Side-chain chemistry of a nanobody interface with a DUF3618 domain-containing protein

The site considered here, on a DUF3618 domain-containing protein, poses a problem of mixed chemistry. Its helices and loop set nonpolar side chains among acidic and basic ones, so a binder must cover a greasy surface without stranding the neighbouring charges. Nothing here rests on a binding experiment: every structure and effect is a prediction.

Target sequence: MGDSKLNKKGLADLEKNIRQELKKAEAEANKAAGRETTPEAKARVFARVLRSHGVEDVNEAELRRKFSG

Starting nanobody: QVQLQESGGGLVMTGGSLRLSCAVSGRTSSLLGVAWFRQAPGKEREFVSGMRLAGGSTYSADSVKDRFTISRDKTKNTVYLQMNSLKPEDTAVYYCAAQSGKGRPFSTRSYFYSYWGQGTQVTVSS

Co-folded model of the target and the binder:
């Protein structure tokens, strides 16, 4: 009983910490994108900031869609 | 590579139900998860519900978590979205998307999804 419960909680806590670090990286990326004027530049800078935090496999086409409103 | 194809959309009355299907083909072993997104006219694309393919954990947006259920049939490589108690605000084009990438947690952000279907229209009338 206890081992399964502790393992599930430990994994949940680890995943929460990873999501929190990603949220911080996204906040920095949004701030950098805010300094750019075109959707293309916003997407490029956003992705670059995420990659500098070790976040890979970012879909820049979806970022351009998001920034195009 | 990976291909996704949605089906099951249509017109339904408020309070009704629909089941969407997403057929997943290609190199599925590299996928972390599959999710449904939707986009209503004039609105941004938003996360609806998704699941991690390893272990089967599911995630749903608060606005749908009591009404929509995501599930998977591994033998058919198909992911389903069961939509119950539908409301007019659920009207949208629904997209199936797949996330790849090792070492990253399952995400609700569209820009972490590399593969997308063409979408299926769901219209809920009053």
């Amino acid at each position: 009983m206890g081992d399964s419960k502790l393992n599930k909680k430990g994994l949940a806590d680890l995943e929460k910490n990873i999501r929190q670090e990603l949220k911080k990286a996204e906040a920095e990326a949004n701030k950098a994108a805010g300094r750019e004027t075109t959707p293309e530049a916003k997407a490029r800078v956003f992705a670059r900031v995420l990659r500098s935090h070790g976040v890979e496999d970012v879909n820049e086409a979806e970022l351009r869609r998001k920034f195009s409103g | 590579q990976v291909q996704l194809q949605e089906s099951g959309g249509g017109l339904v009355m408020t309070g009704g139900s629909l089941r969407l299907s997403c057929a997943v083909s290609g190199r599925t072993s590299s996928l972390l998860g599959v999710a449904w997104f939707r986009q209503a006219p004039g609105k941004e694309r938003e996360f609806v519900s998704g699941m991690r393919l390893a272990g089967g954990s599911t995630y749903s947006a608060d606005s749908v978590k009591d009404r929509f259920t995501i599930s998977r049939d591994k033998t058919k490589n198909t992911v389903y979205l069961q939509m119950n108690s539908l409301k007019p605000e659920d009207t949208a084009v629904y997209y199936c998307a797949a996330q790849s990438g090792k070492g990253r947690p399952f995400s609700t952000r569209s820009y972490f999804y590399s593969y997308w279907g063409q979408g299926t229209q769901v219209t809920v009338s009053s």

Numbering is sequential along each chain, not by an antibody scheme. The starting nanobody engages mainly through CDR3, while its framework residues Arg45 and Trp116 meet target Glu62. Each variant is built on and compared with the reference, the best design so far. Edited residues always belong to the nanobody.

The first variant puts isoleucine in place of Phe106 and tyrosine in place of Phe112, both in CDR3, and predicted binding is improved. Tyr112 keeps its predecessor's contacts with target Leu50 and Val55, gives up Val58 and adds a hydrogen bond to Glu26. Position 106 merely shifts from grazing target Glu15 to grazing Arg19. The new hydroxyl plausibly suits this border between nonpolar and acidic surface, although neither edit is isolated. Both enter the reference.

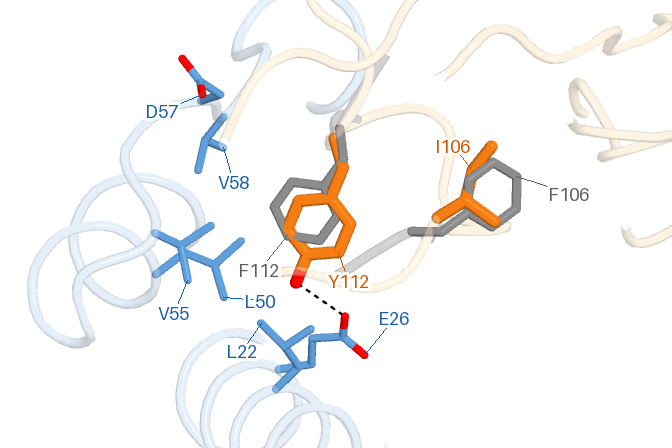
Tyr112 and Ile106 with target Glu26, Leu50 and Val55, showing old side chains in gray, new ones in orange and target residues in blue. In every panel, a dashed line is a polar contact in that particular model; only those that persist from model to model count as bonds in the text.

With leucine in place of Ser110 and lysine in place of Tyr111, both in CDR3, predicted binding is sharply reduced. In the reference, Ser110 hydrogen-bonds to target Glu62, and Tyr111 lies against Phe46, Leu50, Leu63 and Lys66. The variant has no reliable pose. Either losing the hydrogen bond or putting charge into a largely nonpolar pocket could be responsible.

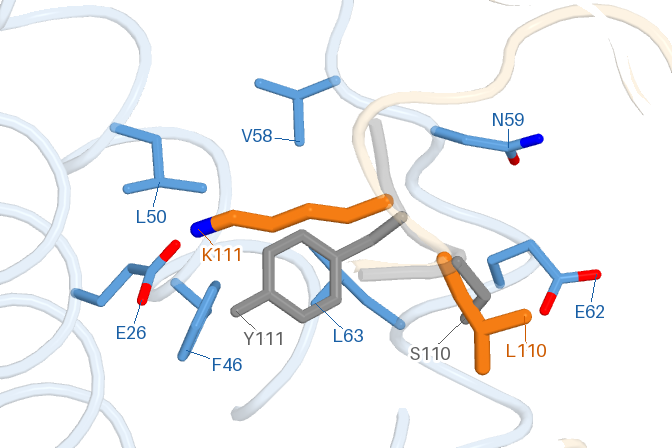
Leu110 and Lys111 laid onto the earlier pose, with target Phe46, Leu50, Glu62 and Leu63.

A variant with arginine in place of Ser100 and serine in place of Arg104, again in CDR3, is predicted to bind more tightly. Ser100's hydrogen bond to target Asp57 gives way to a salt bridge and side-chain packing. Arg104 only skims the target in the reference, and Ser104 makes no lasting contact. The positive charge seems better placed at 100, though the edits are tested only together. Both are carried forward.

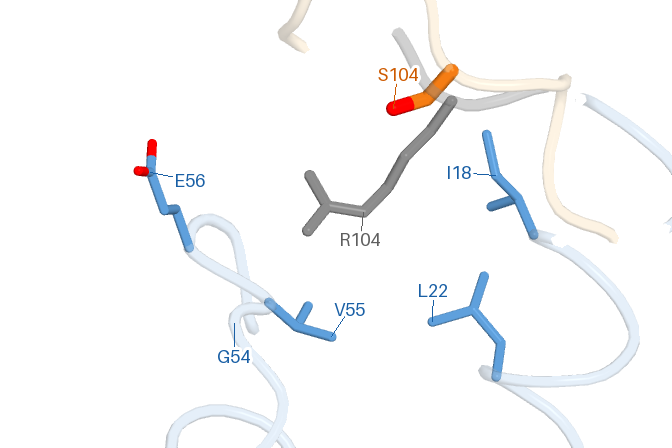
Serine in place of Arg104, with target Ile18, Leu22, Val55 and Glu56.

Leucine in place of Ser107, in CDR3, improves predicted binding. The serine has no stable partner, whereas leucine rests against target Leu22, and Tyr59 in the nanobody's CDR2 now meets Arg19. Nonpolar contact is one possible explanation, and a change in how the loop sits is another. This variant becomes the reference.

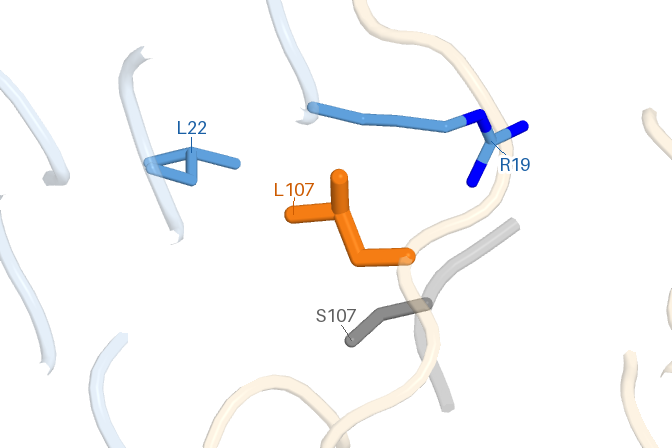
Leucine in place of Ser107, with target Arg19 and Leu22.

Serine in place of Pro105, together with isoleucine in place of Arg109, greatly reduces predicted binding. These CDR3 edits remove the proline's packing against target Glu15 and Ile18 and the arginine's salt bridge to Glu26, leaving only glancing contacts. The nanobody also shifts. Proline may help hold the loop's shape, but the two effects cannot be separated.

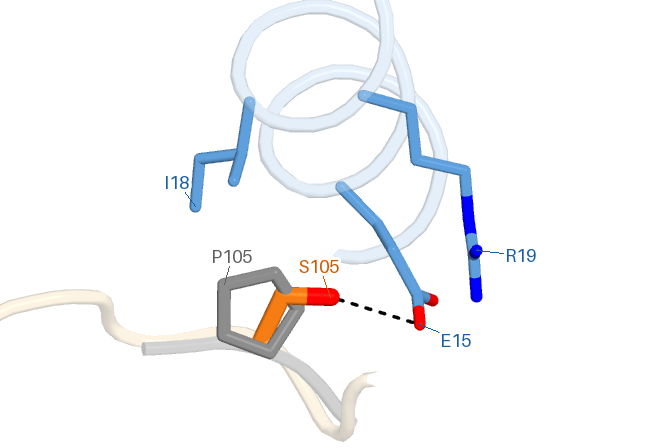
Serine in place of Pro105, with target Glu15, Ile18 and Arg19.

With glutamate in place of Arg52 in CDR2 and aspartate in place of Ile106 in CDR3, the nanobody is predicted to bind far more weakly. Arg52's faint contact with target Glu15 disappears, as does the backbone hydrogen bond from position 106 to Arg19. The pose moves and Arg100 loses its salt bridge. Added negative charge may be unwelcome near the target's acidic residues.

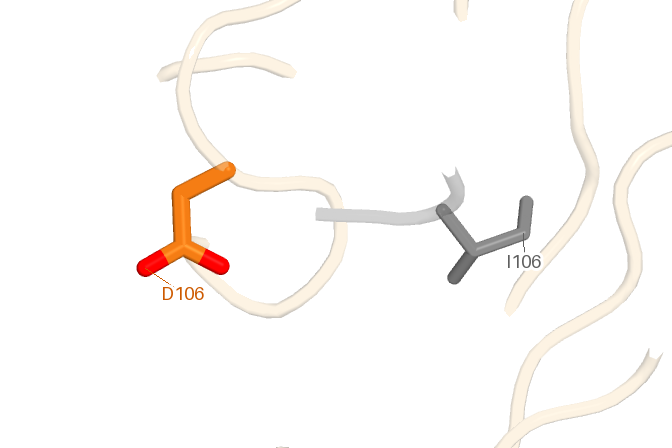
Aspartate in place of Ile106, with the old binder laid onto the new pose and no target residue close enough to draw.

Tyrosine in place of Pro105 and asparagine in place of Ser114, both in CDR3, reduce predicted binding. Tyr105 retains target Glu15 and Ile18 and reaches Leu14, while position 114 still only brushes Asp57 and Asn59. Nanobody Trp116 loses contact with Glu62 as Ser110 settles closer against it. The contacts offer no clear explanation, though proline's rigidity may again be missed.

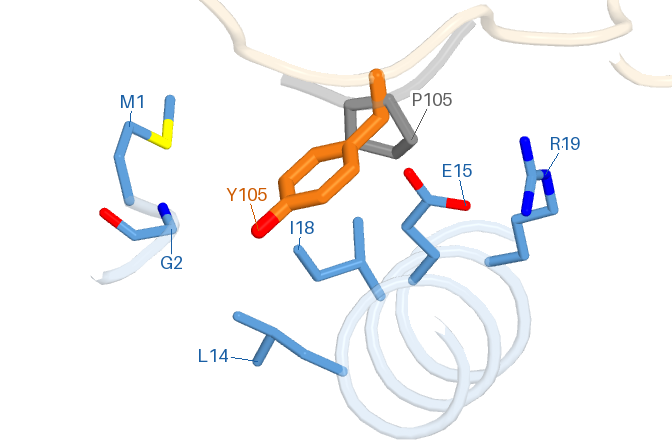
Tyrosine in place of Pro105, with target Leu14, Glu15 and Ile18.

Glutamate in place of Arg109 leaves predicted binding essentially unchanged. The salt bridge to target Glu26 is replaced by one to Lys23, although the new carboxylate sits near the like charge of Glu26. With both partners available, this position apparently accepts either charge. The reference keeps arginine.

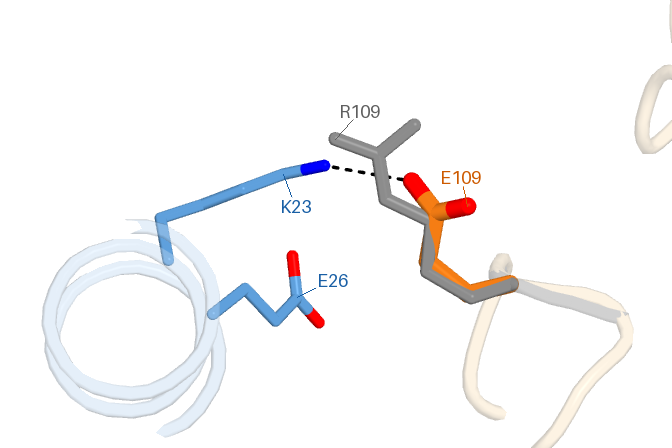
Glutamate in place of Arg109, with target Lys23 and Glu26.

For lysine in place of Tyr111 and histidine in place of Tyr112, predicted binding is severely reduced. The two CDR3 tyrosines together cover target Phe46, Leu50, Val55 and Leu63, and without them no dependable pose emerges. More polar side chains are probably a poor match for this surface.

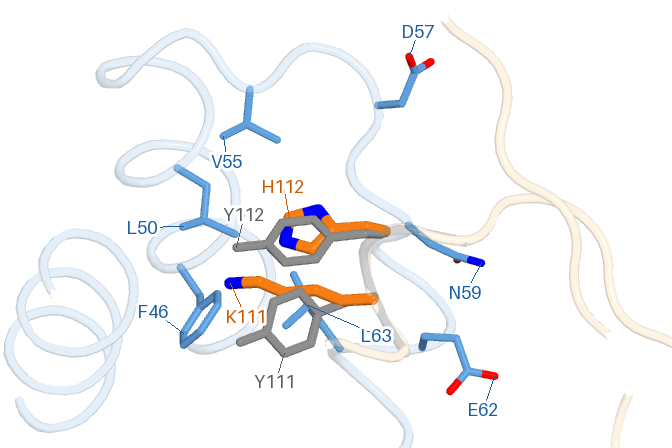
Lys111 and His112 laid onto the earlier pose, with target Phe46, Leu50, Val55 and Leu63.

Histidine in place of Tyr111, as a single edit, is predicted to bind much more weakly. The pocket contacts and the backbone hydrogen bond to target Asn59 vanish, and in a displaced pose the histidine bonds to Glu21. Aromaticity alone seems insufficient when the ring is smaller and more polar.

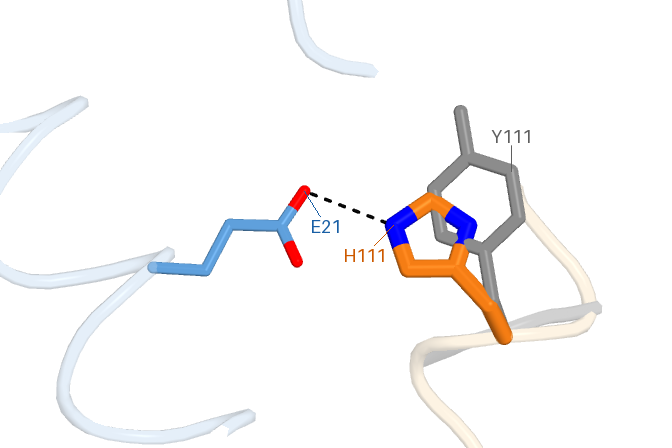
Histidine in place of Tyr111 with target Glu21, the old binder laid onto the new pose.

Tryptophan in place of Tyr59, in CDR2, combined with asparagine in place of Tyr111, strongly reduces predicted binding. Tyr59 lies against target Arg19 in the reference, but this variant cannot be placed with confidence. Given the histidine result, a small amide at 111 could be cause enough, so the tryptophan's effect remains unknown.

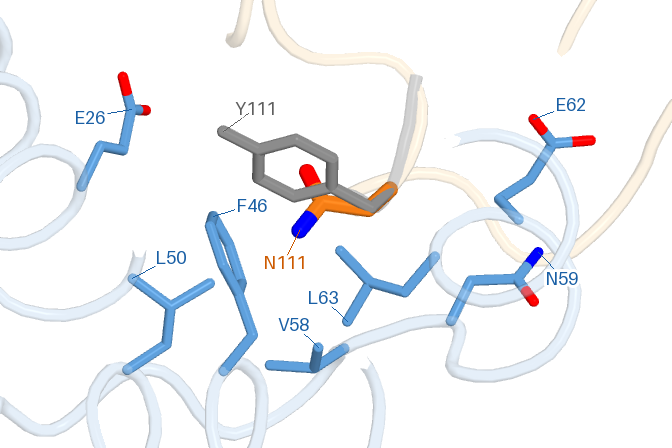
Asparagine in place of Tyr111, laid onto the earlier pose, with target Phe46, Leu50 and Leu63.

With valine in place of Tyr112, predicted binding is greatly reduced. The tyrosine spans target Leu50, Val55 and Glu26, whereas valine only grazes Val55 and Asp57, and the nanobody slides into a different pose. Valine is nonpolar but presumably too short, and it has no hydroxyl to offer.

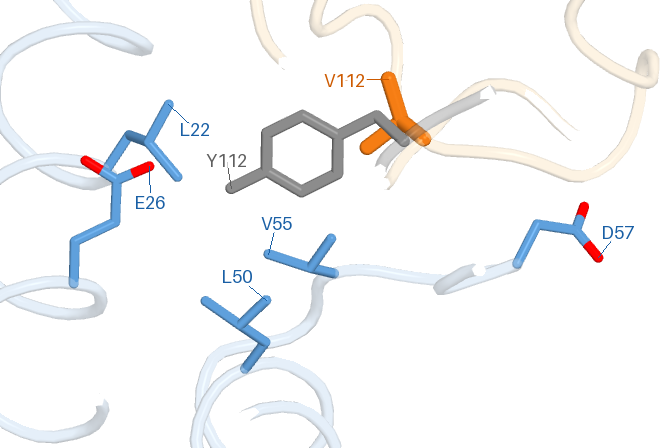
Valine in place of Tyr112, with target Glu26, Leu50, Val55 and Asp57.

Glutamate in place of Thr108, in CDR3, makes no appreciable difference to predicted binding. Both side chains only skim target Arg19, and no salt bridge forms. Nearby opposite charges evidently do not guarantee a gain, and the edit is not retained.

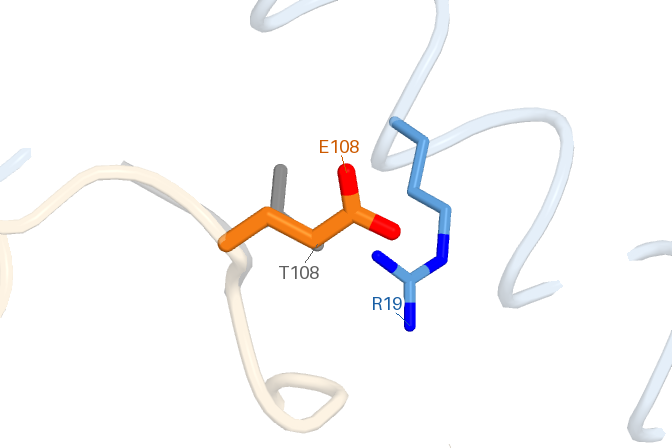
Glutamate in place of Thr108, with target Arg19.

A variant with lysine in place of Arg100 and tryptophan in place of Leu107 is predicted to bind more weakly. Lysine preserves the salt bridge and packing at target Asp57. Tryptophan fails to hold Leu22, and the nanobody's Tyr59 and Ile106 backbone both lose hold of Arg19, which points tentatively to position 107.

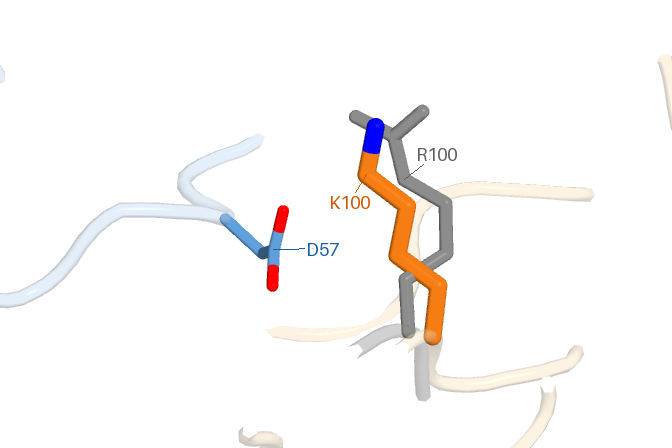
Lysine in place of Arg100, with target Asp57.

Phenylalanine in place of Tyr111 leaves predicted binding about the same. It reproduces the contacts with target Glu26, Phe46, Leu50, Leu63 and Lys66, along with the backbone bond to Asn59. The six-membered ring thus appears to matter more than the hydroxyl. Tyrosine stays in the reference.

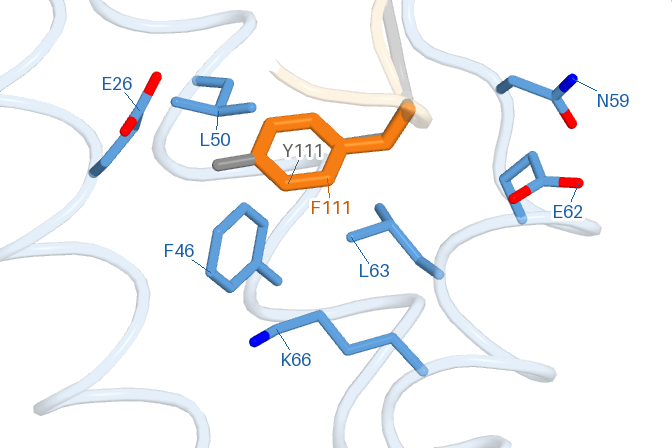
Phenylalanine in place of Tyr111, with target Phe46, Leu50, Leu63 and Lys66.

Tryptophan in place of Leu107, now alone, reduces predicted binding. It again finds no stable partner, and the same two contacts with target Arg19 are lost as neighbouring residues rearrange. Its bulk probably disturbs the loop, and could account for the earlier paired result without any penalty from lysine.

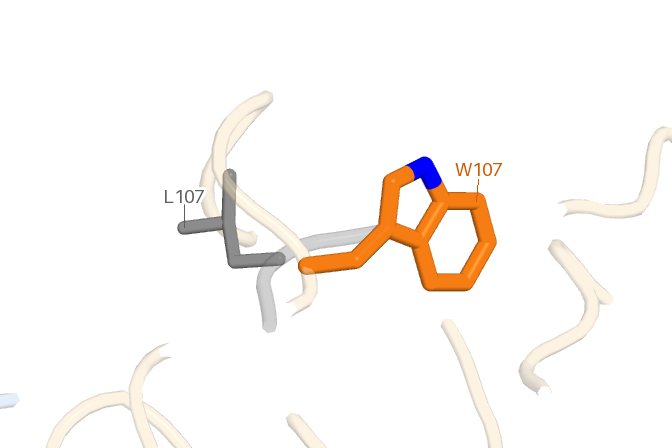
Tryptophan in place of Leu107, with the old binder laid onto the new pose and no target residue close enough to draw.

With glycine in place of Leu107, predicted binding is roughly unchanged, although the contact with target Leu22 disappears. That contact alone therefore does not explain leucine's advantage over serine. Leucine and glycine may both permit a favourable loop shape, but the contacts cannot establish this. The edit is not kept.

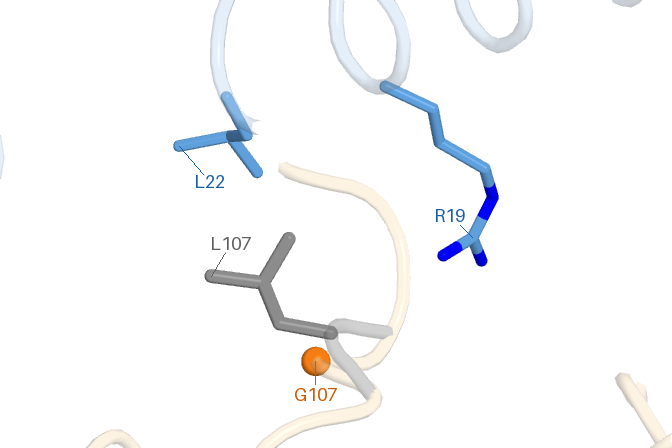
Glycine in place of Leu107, with target Arg19 and Leu22.

The best design overall is the standing reference, which differs from the start at Arg100, Ser104, Ile106, Leu107 and Tyr112. Its modelled interface is confident, and it is predicted to bind far more tightly than the starting nanobody.

Final nanobody: QVQLQESGGGLVMTGGSLRLSCAVSGRTSSLLGVAWFRQAPGKEREFVSGMRLAGGSTYSADSVKDRFTISRDKTKNTVYLQMNSLKPEDTAVYYCAAQRGKGSPILTRSYYYSYWGQGTQVTVSS

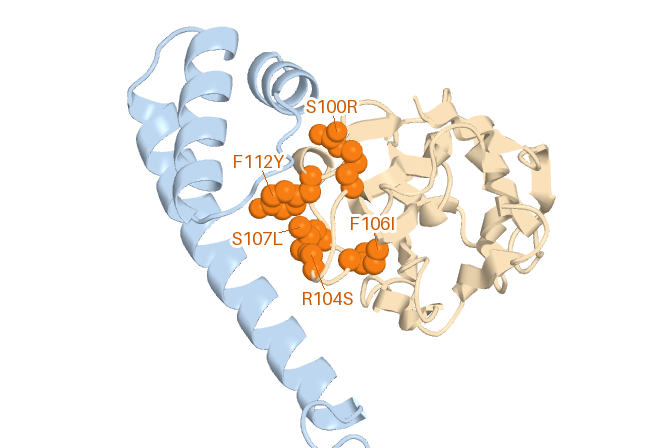
The final complex, with the target pale blue, the nanobody pale orange and the changed side chains as orange spheres.

Above all, the predictions favor two large aromatic side chains in CDR3. Position 111 takes tyrosine or phenylalanine against target Phe46, Leu50 and Leu63, and position 112 is best served, among the residues tried, by a tyrosine linking Leu50 and Val55 to Glu26. Around this core they favor a positive charge at 100 facing Asp57, proline at 105 against Ile18 and serine at 110 beside Glu62, although these three preferences come from paired edits. Position 107 accepts leucine or glycine, 108 tolerates glutamate, and 109 can carry either charge. The predictions argue against small polar or charged residues at 111, a short side chain at 112, tryptophan at 107, and acidic residues introduced together at 52 and 106.